Researcher: How does a binder grip a largely hydrophobic surface that also carries histidine, lysine and arginine? That is the problem at this site on a pentapeptide repeat-containing protein from Burkholderiales.

The target is: MDAHLRGMSFRKQKLEQLDFSEADLSGCDFREAVFEGGSLRNAHLKLARFEGADLREVDLGGLRLANAAQFKGATISHRQAASLVEELGLRVV

The starting minibinder, 88 residues long, is: SSSEFKKIAETLREIAEKVKNGEIKMSEEDFLIVMALVISALKREAKKNPEAKKASEFLEKDYKNFKEVVKKKNGDDGDEDFDIEFLA

Modeller: All structures and changes in binding here are predictions, not measurements. The binder's first helix lies against target H78, A82 and V85, and its second covers a patch that includes target L65, F71, I76 and A81. Each variant is compared with the parent, the best design so far.

Researcher: Binder E4 touches target A82, and binder A41 sits against target I76. What do the replacements E4F and A41T do?

Modeller: The variant is predicted to bind much more weakly, with no reliable placement on the target. Threonine may crowd target I76, but its effect cannot be separated from the phenylalanine's.

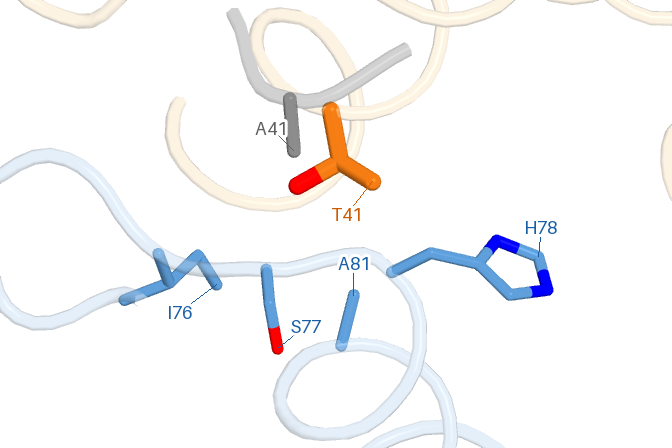
Binder A41T is shown near target I76, S77, H78 and A81, with the old side chain gray, the new one orange and target residues blue. Throughout, dashed lines are the polar contacts of just the one model drawn; the description keeps to bonds found in a majority of the models.

Researcher: What about E4S, at that same contact with target A82, plus E14W, at a first-helix position with no steady contact?

Modeller: Predicted binding is again far weaker. The arrangement of the complex is uncertain, so contacts cannot explain the loss.

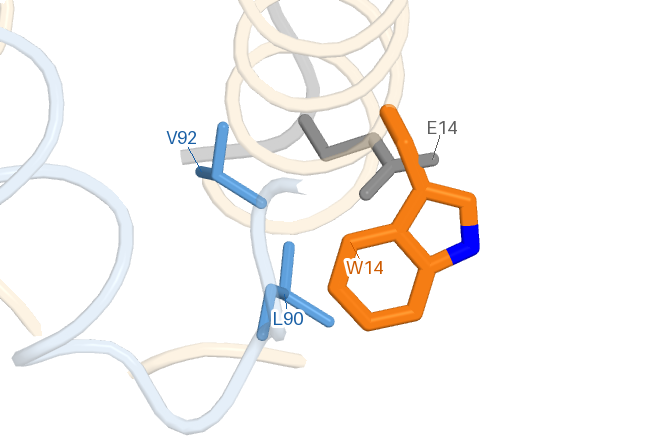
Binder E14W is shown with target L90 and V92.

Researcher: Binder L12 rests on target V85, while binder E45 lies against target H78 and hydrogen-bonds to it. How do L12W and E45D fare?

Modeller: This variant is expected to bind far more weakly, and its position is unresolved. Tryptophan may be too bulky, or aspartate too short to reach the histidine.

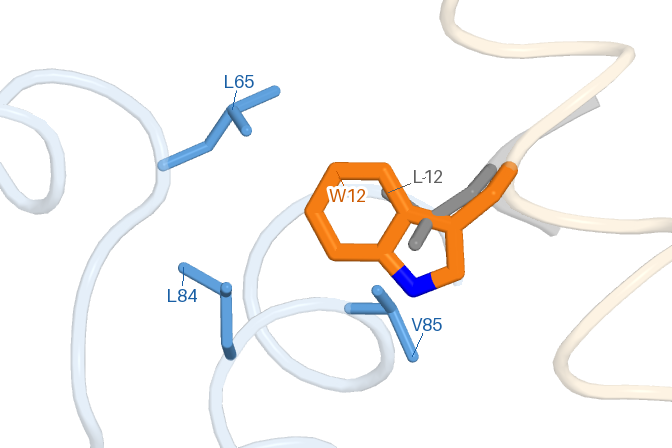
Binder L12W is laid onto the parent's pose beside target L65, L84 and V85.

Researcher: Binder T11 also touches target V85. What happens with T11E alone?

Modeller: Modelled binding weakens sharply, leaving no dependable contacts. A likely reason is the cost of pulling a carboxylate out of water to sit against valine.

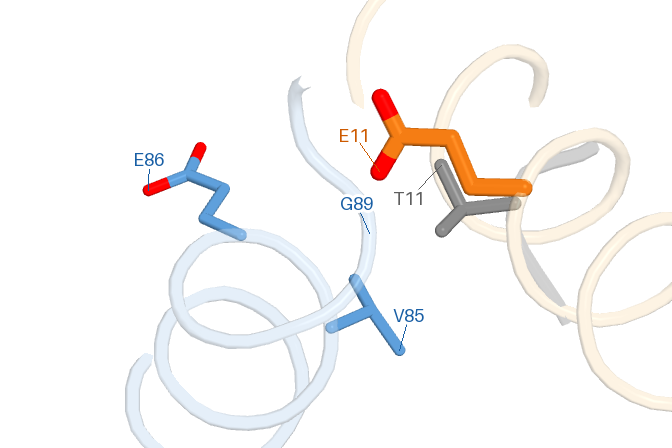
Binder T11E is overlaid on the parent's pose near target V85, E86 and G89.

Researcher: Binder I15 grazes target L65, and binder L37 presses against target F71. What of I15R with L37H?

Modeller: The prediction is much weaker binding, without a clear docking position. Both replacements put polar groups in place of hydrocarbon, and either could spoil the hydrophobic face.

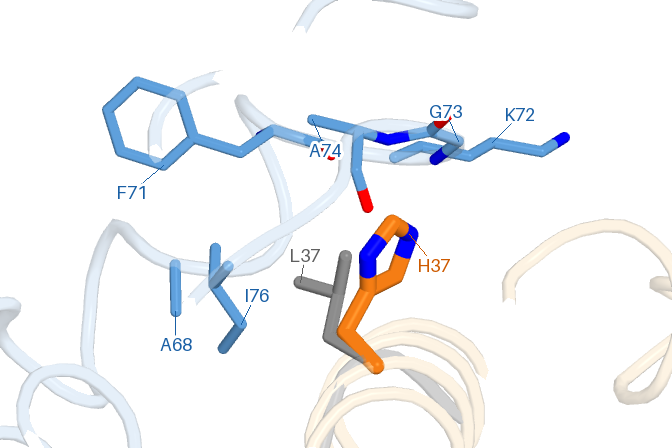
Binder L37H is laid onto the parent's pose among target A68, F71, K72, A74 and I76.

Researcher: Binder F5 meets target H78, and binder F31 meets target L65. What follows from F5Q and F31L?

Modeller: The variant is predicted to bind far more weakly and cannot be placed with confidence. Losing either broad aromatic ring might loosen the interface or the binder's own core.

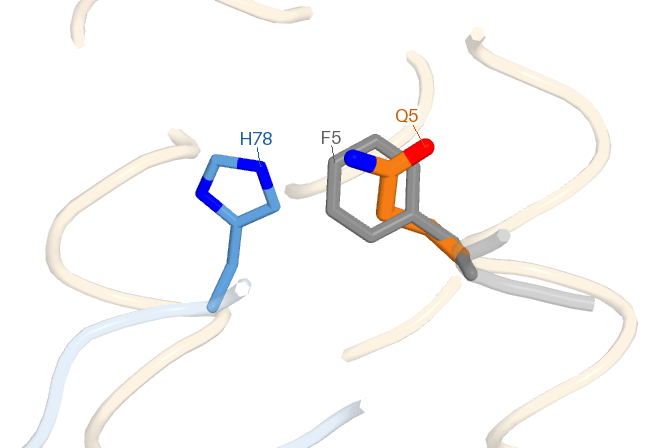
Binder F5Q is shown beside target H78.

Researcher: Suppose L12I and L37Q replace the leucines that touch target V85 and F71, respectively?

Modeller: Computed binding falls steeply, and the new contacts are uncertain. Isoleucine branches closer to the backbone and glutamine adds polarity, so shape, chemistry or both may be responsible.

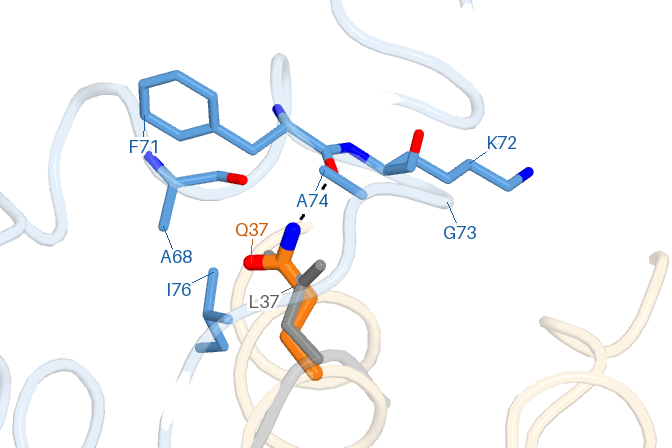
Binder L37Q is shown among target A68, F71, K72, A74 and I76.

Researcher: In the first helix, E4N alters the residue on target A82, and K7R one with no steady partner. What is the result?

Modeller: Much weaker binding is predicted, with no trustworthy structure to explain it. The pair removes a negative charge and keeps a positive one, but neither replacement is isolated.

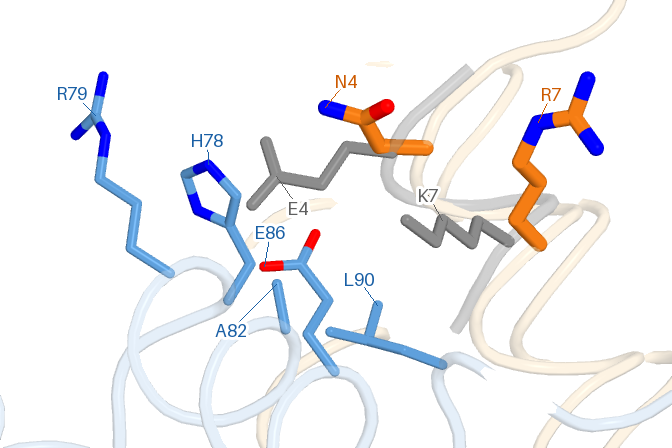
Binder E4N and K7R are overlaid on the parent's pose with target H78, R79, A82, E86 and L90.

Researcher: And L37Q by itself, at the contact with target F71?

Modeller: It is predicted to bind more weakly, again without a settled position. An amide probably suits the phenyl ring less well than leucine does. The loss is smaller than with L12I included, suggesting that L12I adds a cost in that pair.

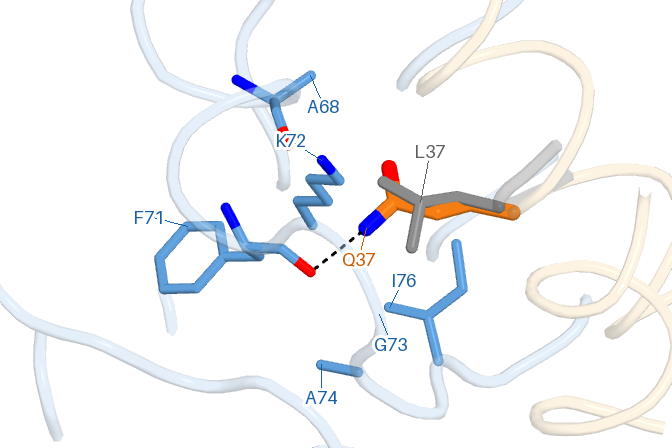
The single binder replacement L37Q is shown with target A68, F71, K72, A74 and I76.

Researcher: E4D shortens the side chain on target A82, and E45Q neutralizes the one bonded to target H78. How does that compare?

Modeller: The variant is expected to bind much more weakly, and its contacts are unresolved. Reach or charge could matter. The starting design remains the parent.

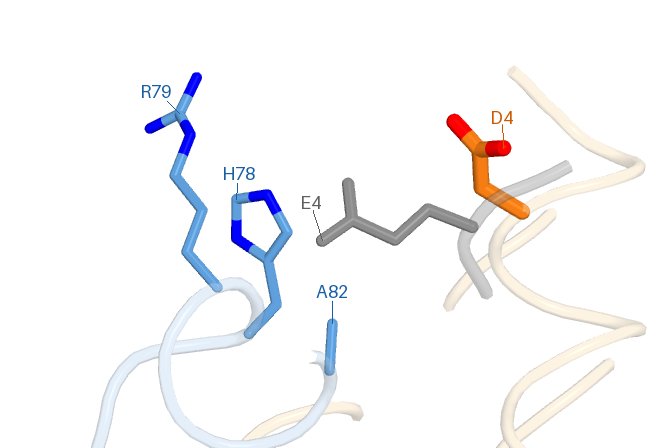
Binder E4D is laid onto the parent's pose near target H78, R79 and A82.

Researcher: The binder's own G78 and F86 are loop residues with no steady target contact. What do G78I and F86H do?

Modeller: This variant is predicted to bind more tightly and becomes the parent. Neither new residue makes a lasting contact, and binder I8 loses its contact with target V85, so the interface does not explain the gain. A change in the loop's preferred shape is possible.

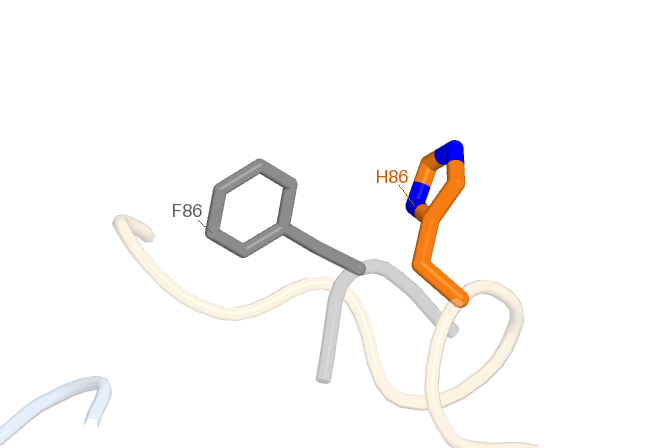
Binder F86H is shown with no target residue close enough to draw.

Researcher: From that parent, what about T11F, at the contact with target V85, and E14D, where there is no regular contact?

Modeller: Predicted binding is far weaker, and the placement is doubtful. Taken with T11E, this may mean that position 11 needs a small side chain, though aspartate could also destabilize the helix.

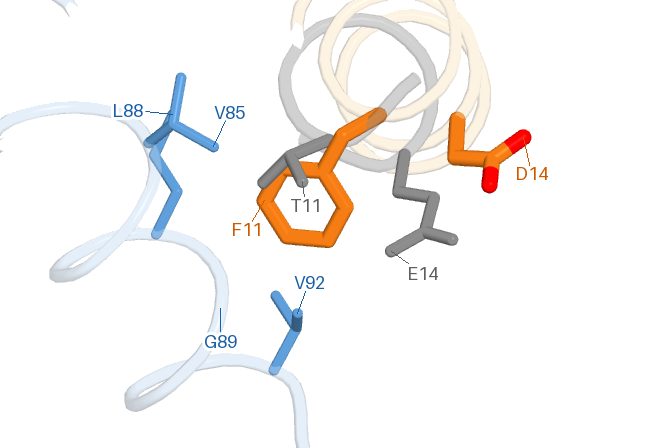
Binder T11F and E14D are shown with target V85, L88, G89 and V92.

Researcher: In the second helix, binder D30 touches target A69, and binder E45 bonds to target H78. How do D30E and E45R behave?

Modeller: They are predicted to weaken binding greatly, leaving no well-defined complex. Arginine cannot accept a hydrogen bond as glutamate does, which may matter, but D30E could contribute.

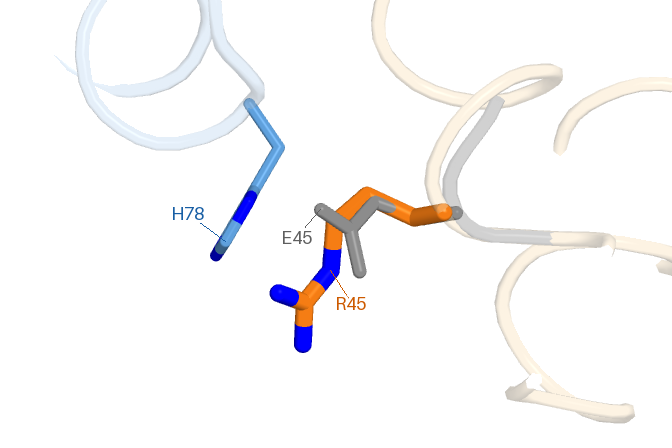
Binder E45R is overlaid on the parent's pose beside target H78.

Researcher: V38I enlarges the residue on target A81, while H86F restores the original at a loop position without steady contacts. What happens?

Modeller: The variant is modelled as binding much more weakly, with an uncertain fit. There may be no room for the extra carbon, or the reversal may undo the earlier gain.

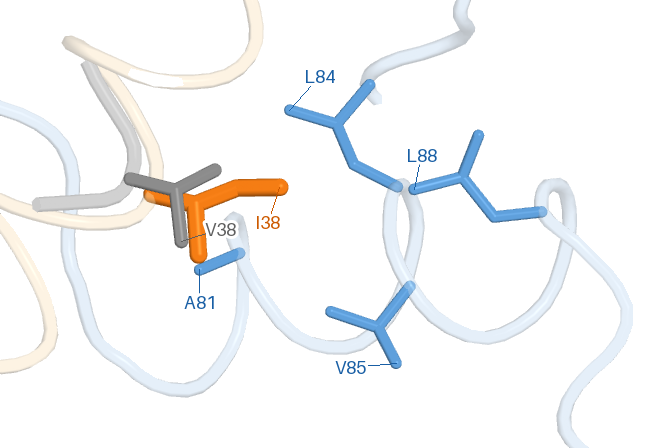
Binder V38I is shown with target A81, L84, V85 and L88.

Researcher: Binder I24, in the loop between the first two helices, has no consistent target partner. What does I24L do?

Modeller: Tighter binding is predicted, and the replacement is carried forward. Binder L24 now rests against target R91, and binder V34 reaches target L88. Binder D30 and R44 lose their packing against target A69 and R56, respectively. Leucine's shape may fit better along the hydrocarbon part of the arginine, letting the interface shift.

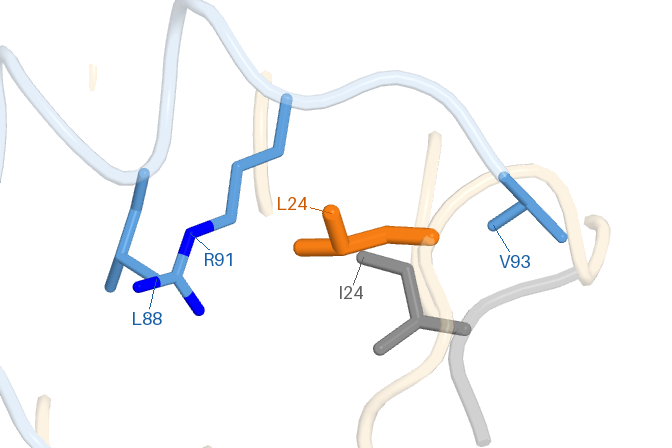
Binder I24L is shown with target L88, R91 and V93.

Researcher: What if E45S alone replaces the glutamate that touches and hydrogen-bonds to target H78?

Modeller: That variant is predicted to bind far more weakly. Serine only brushes the histidine, and the hydrogen bond is gone. Binder L24 and V34 lose target R91 and L88, while binder M26 gains target L65. Glutamate's length and charge together probably anchor this end, which also fits the paired variants carrying aspartate, glutamine or arginine here.

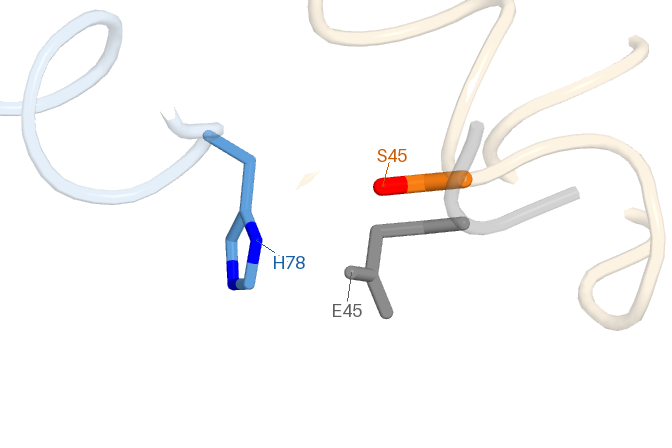
Binder E45S is shown beside target H78.

Researcher: Neither binder A36, in the second helix, nor binder D77, in a loop, steadily touches the target. What about A36Q with D77E?

Modeller: The variant is expected to bind more tightly, so both replacements stay. Neither new side chain has a steady target partner, leaving the gain unexplained by their contacts.

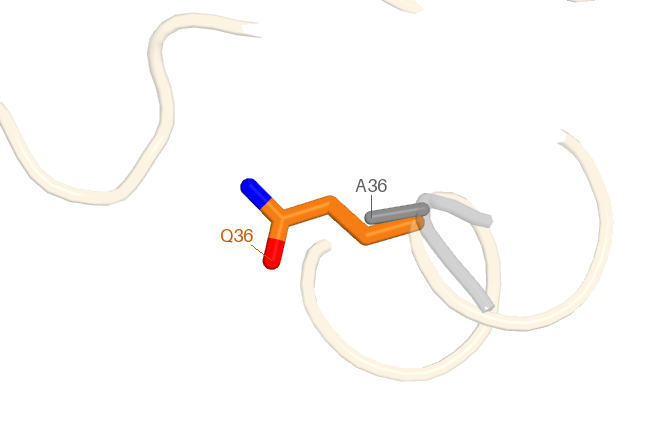
Binder A36Q is shown with no target residue near enough to draw.

Researcher: Which design is best overall?

Modeller: The one carrying I24L, A36Q, D77E, G78I and F86H. It is predicted to bind far more tightly than the start, with a confidently modelled interface.

Its sequence is: SSSEFKKIAETLREIAEKVKNGELKMSEEDFLIVMQLVISALKREAKKNPEAKKASEFLEKDYKNFKEVVKKKNGDEIDEDFDIEHLA

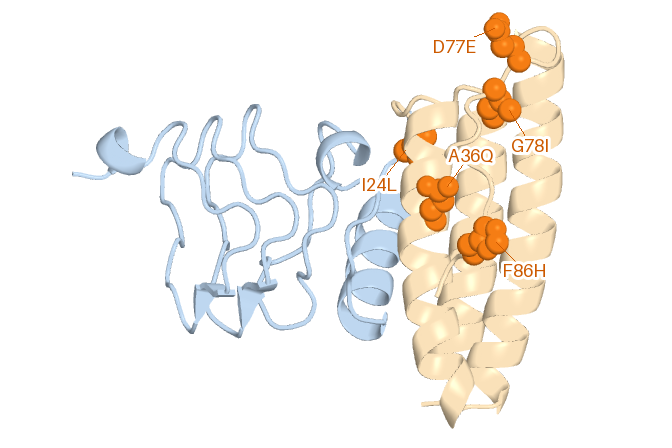
The final complex is shown with the target pale blue, the binder pale orange and side chains that differ from the start as orange spheres.

Researcher: So what does this target want from a binder?

Modeller: The predictions favor a closely fitted, mostly nonpolar face. In the best design, binder T11 and L12 cover target V85, binder V34 meets target L84 and L88, and binder L37 lies against target F71, A74 and I76. The binder's compact V38 and A41 fit target A81 and I76, and leucine is preferred to isoleucine at binder position 24, beside target R91.

Around that face, they favor acidic partners. Binder E45 and E4 hydrogen-bond to target H78, with binder F5 alongside. Binder D79 and D81 form salt bridges with target K72, although no variant tests them.

The clearest things to avoid, each predicted to weaken binding alone, are glutamate at binder position 11, glutamine at 37 and serine at 45. Added bulk at 11, 12, 38 or 41 is suspect, but only from paired replacements. The predictions favor keeping a small neutral residue at 11, leucine at 37 and glutamate at 45, while exploring positions outside the established contacts.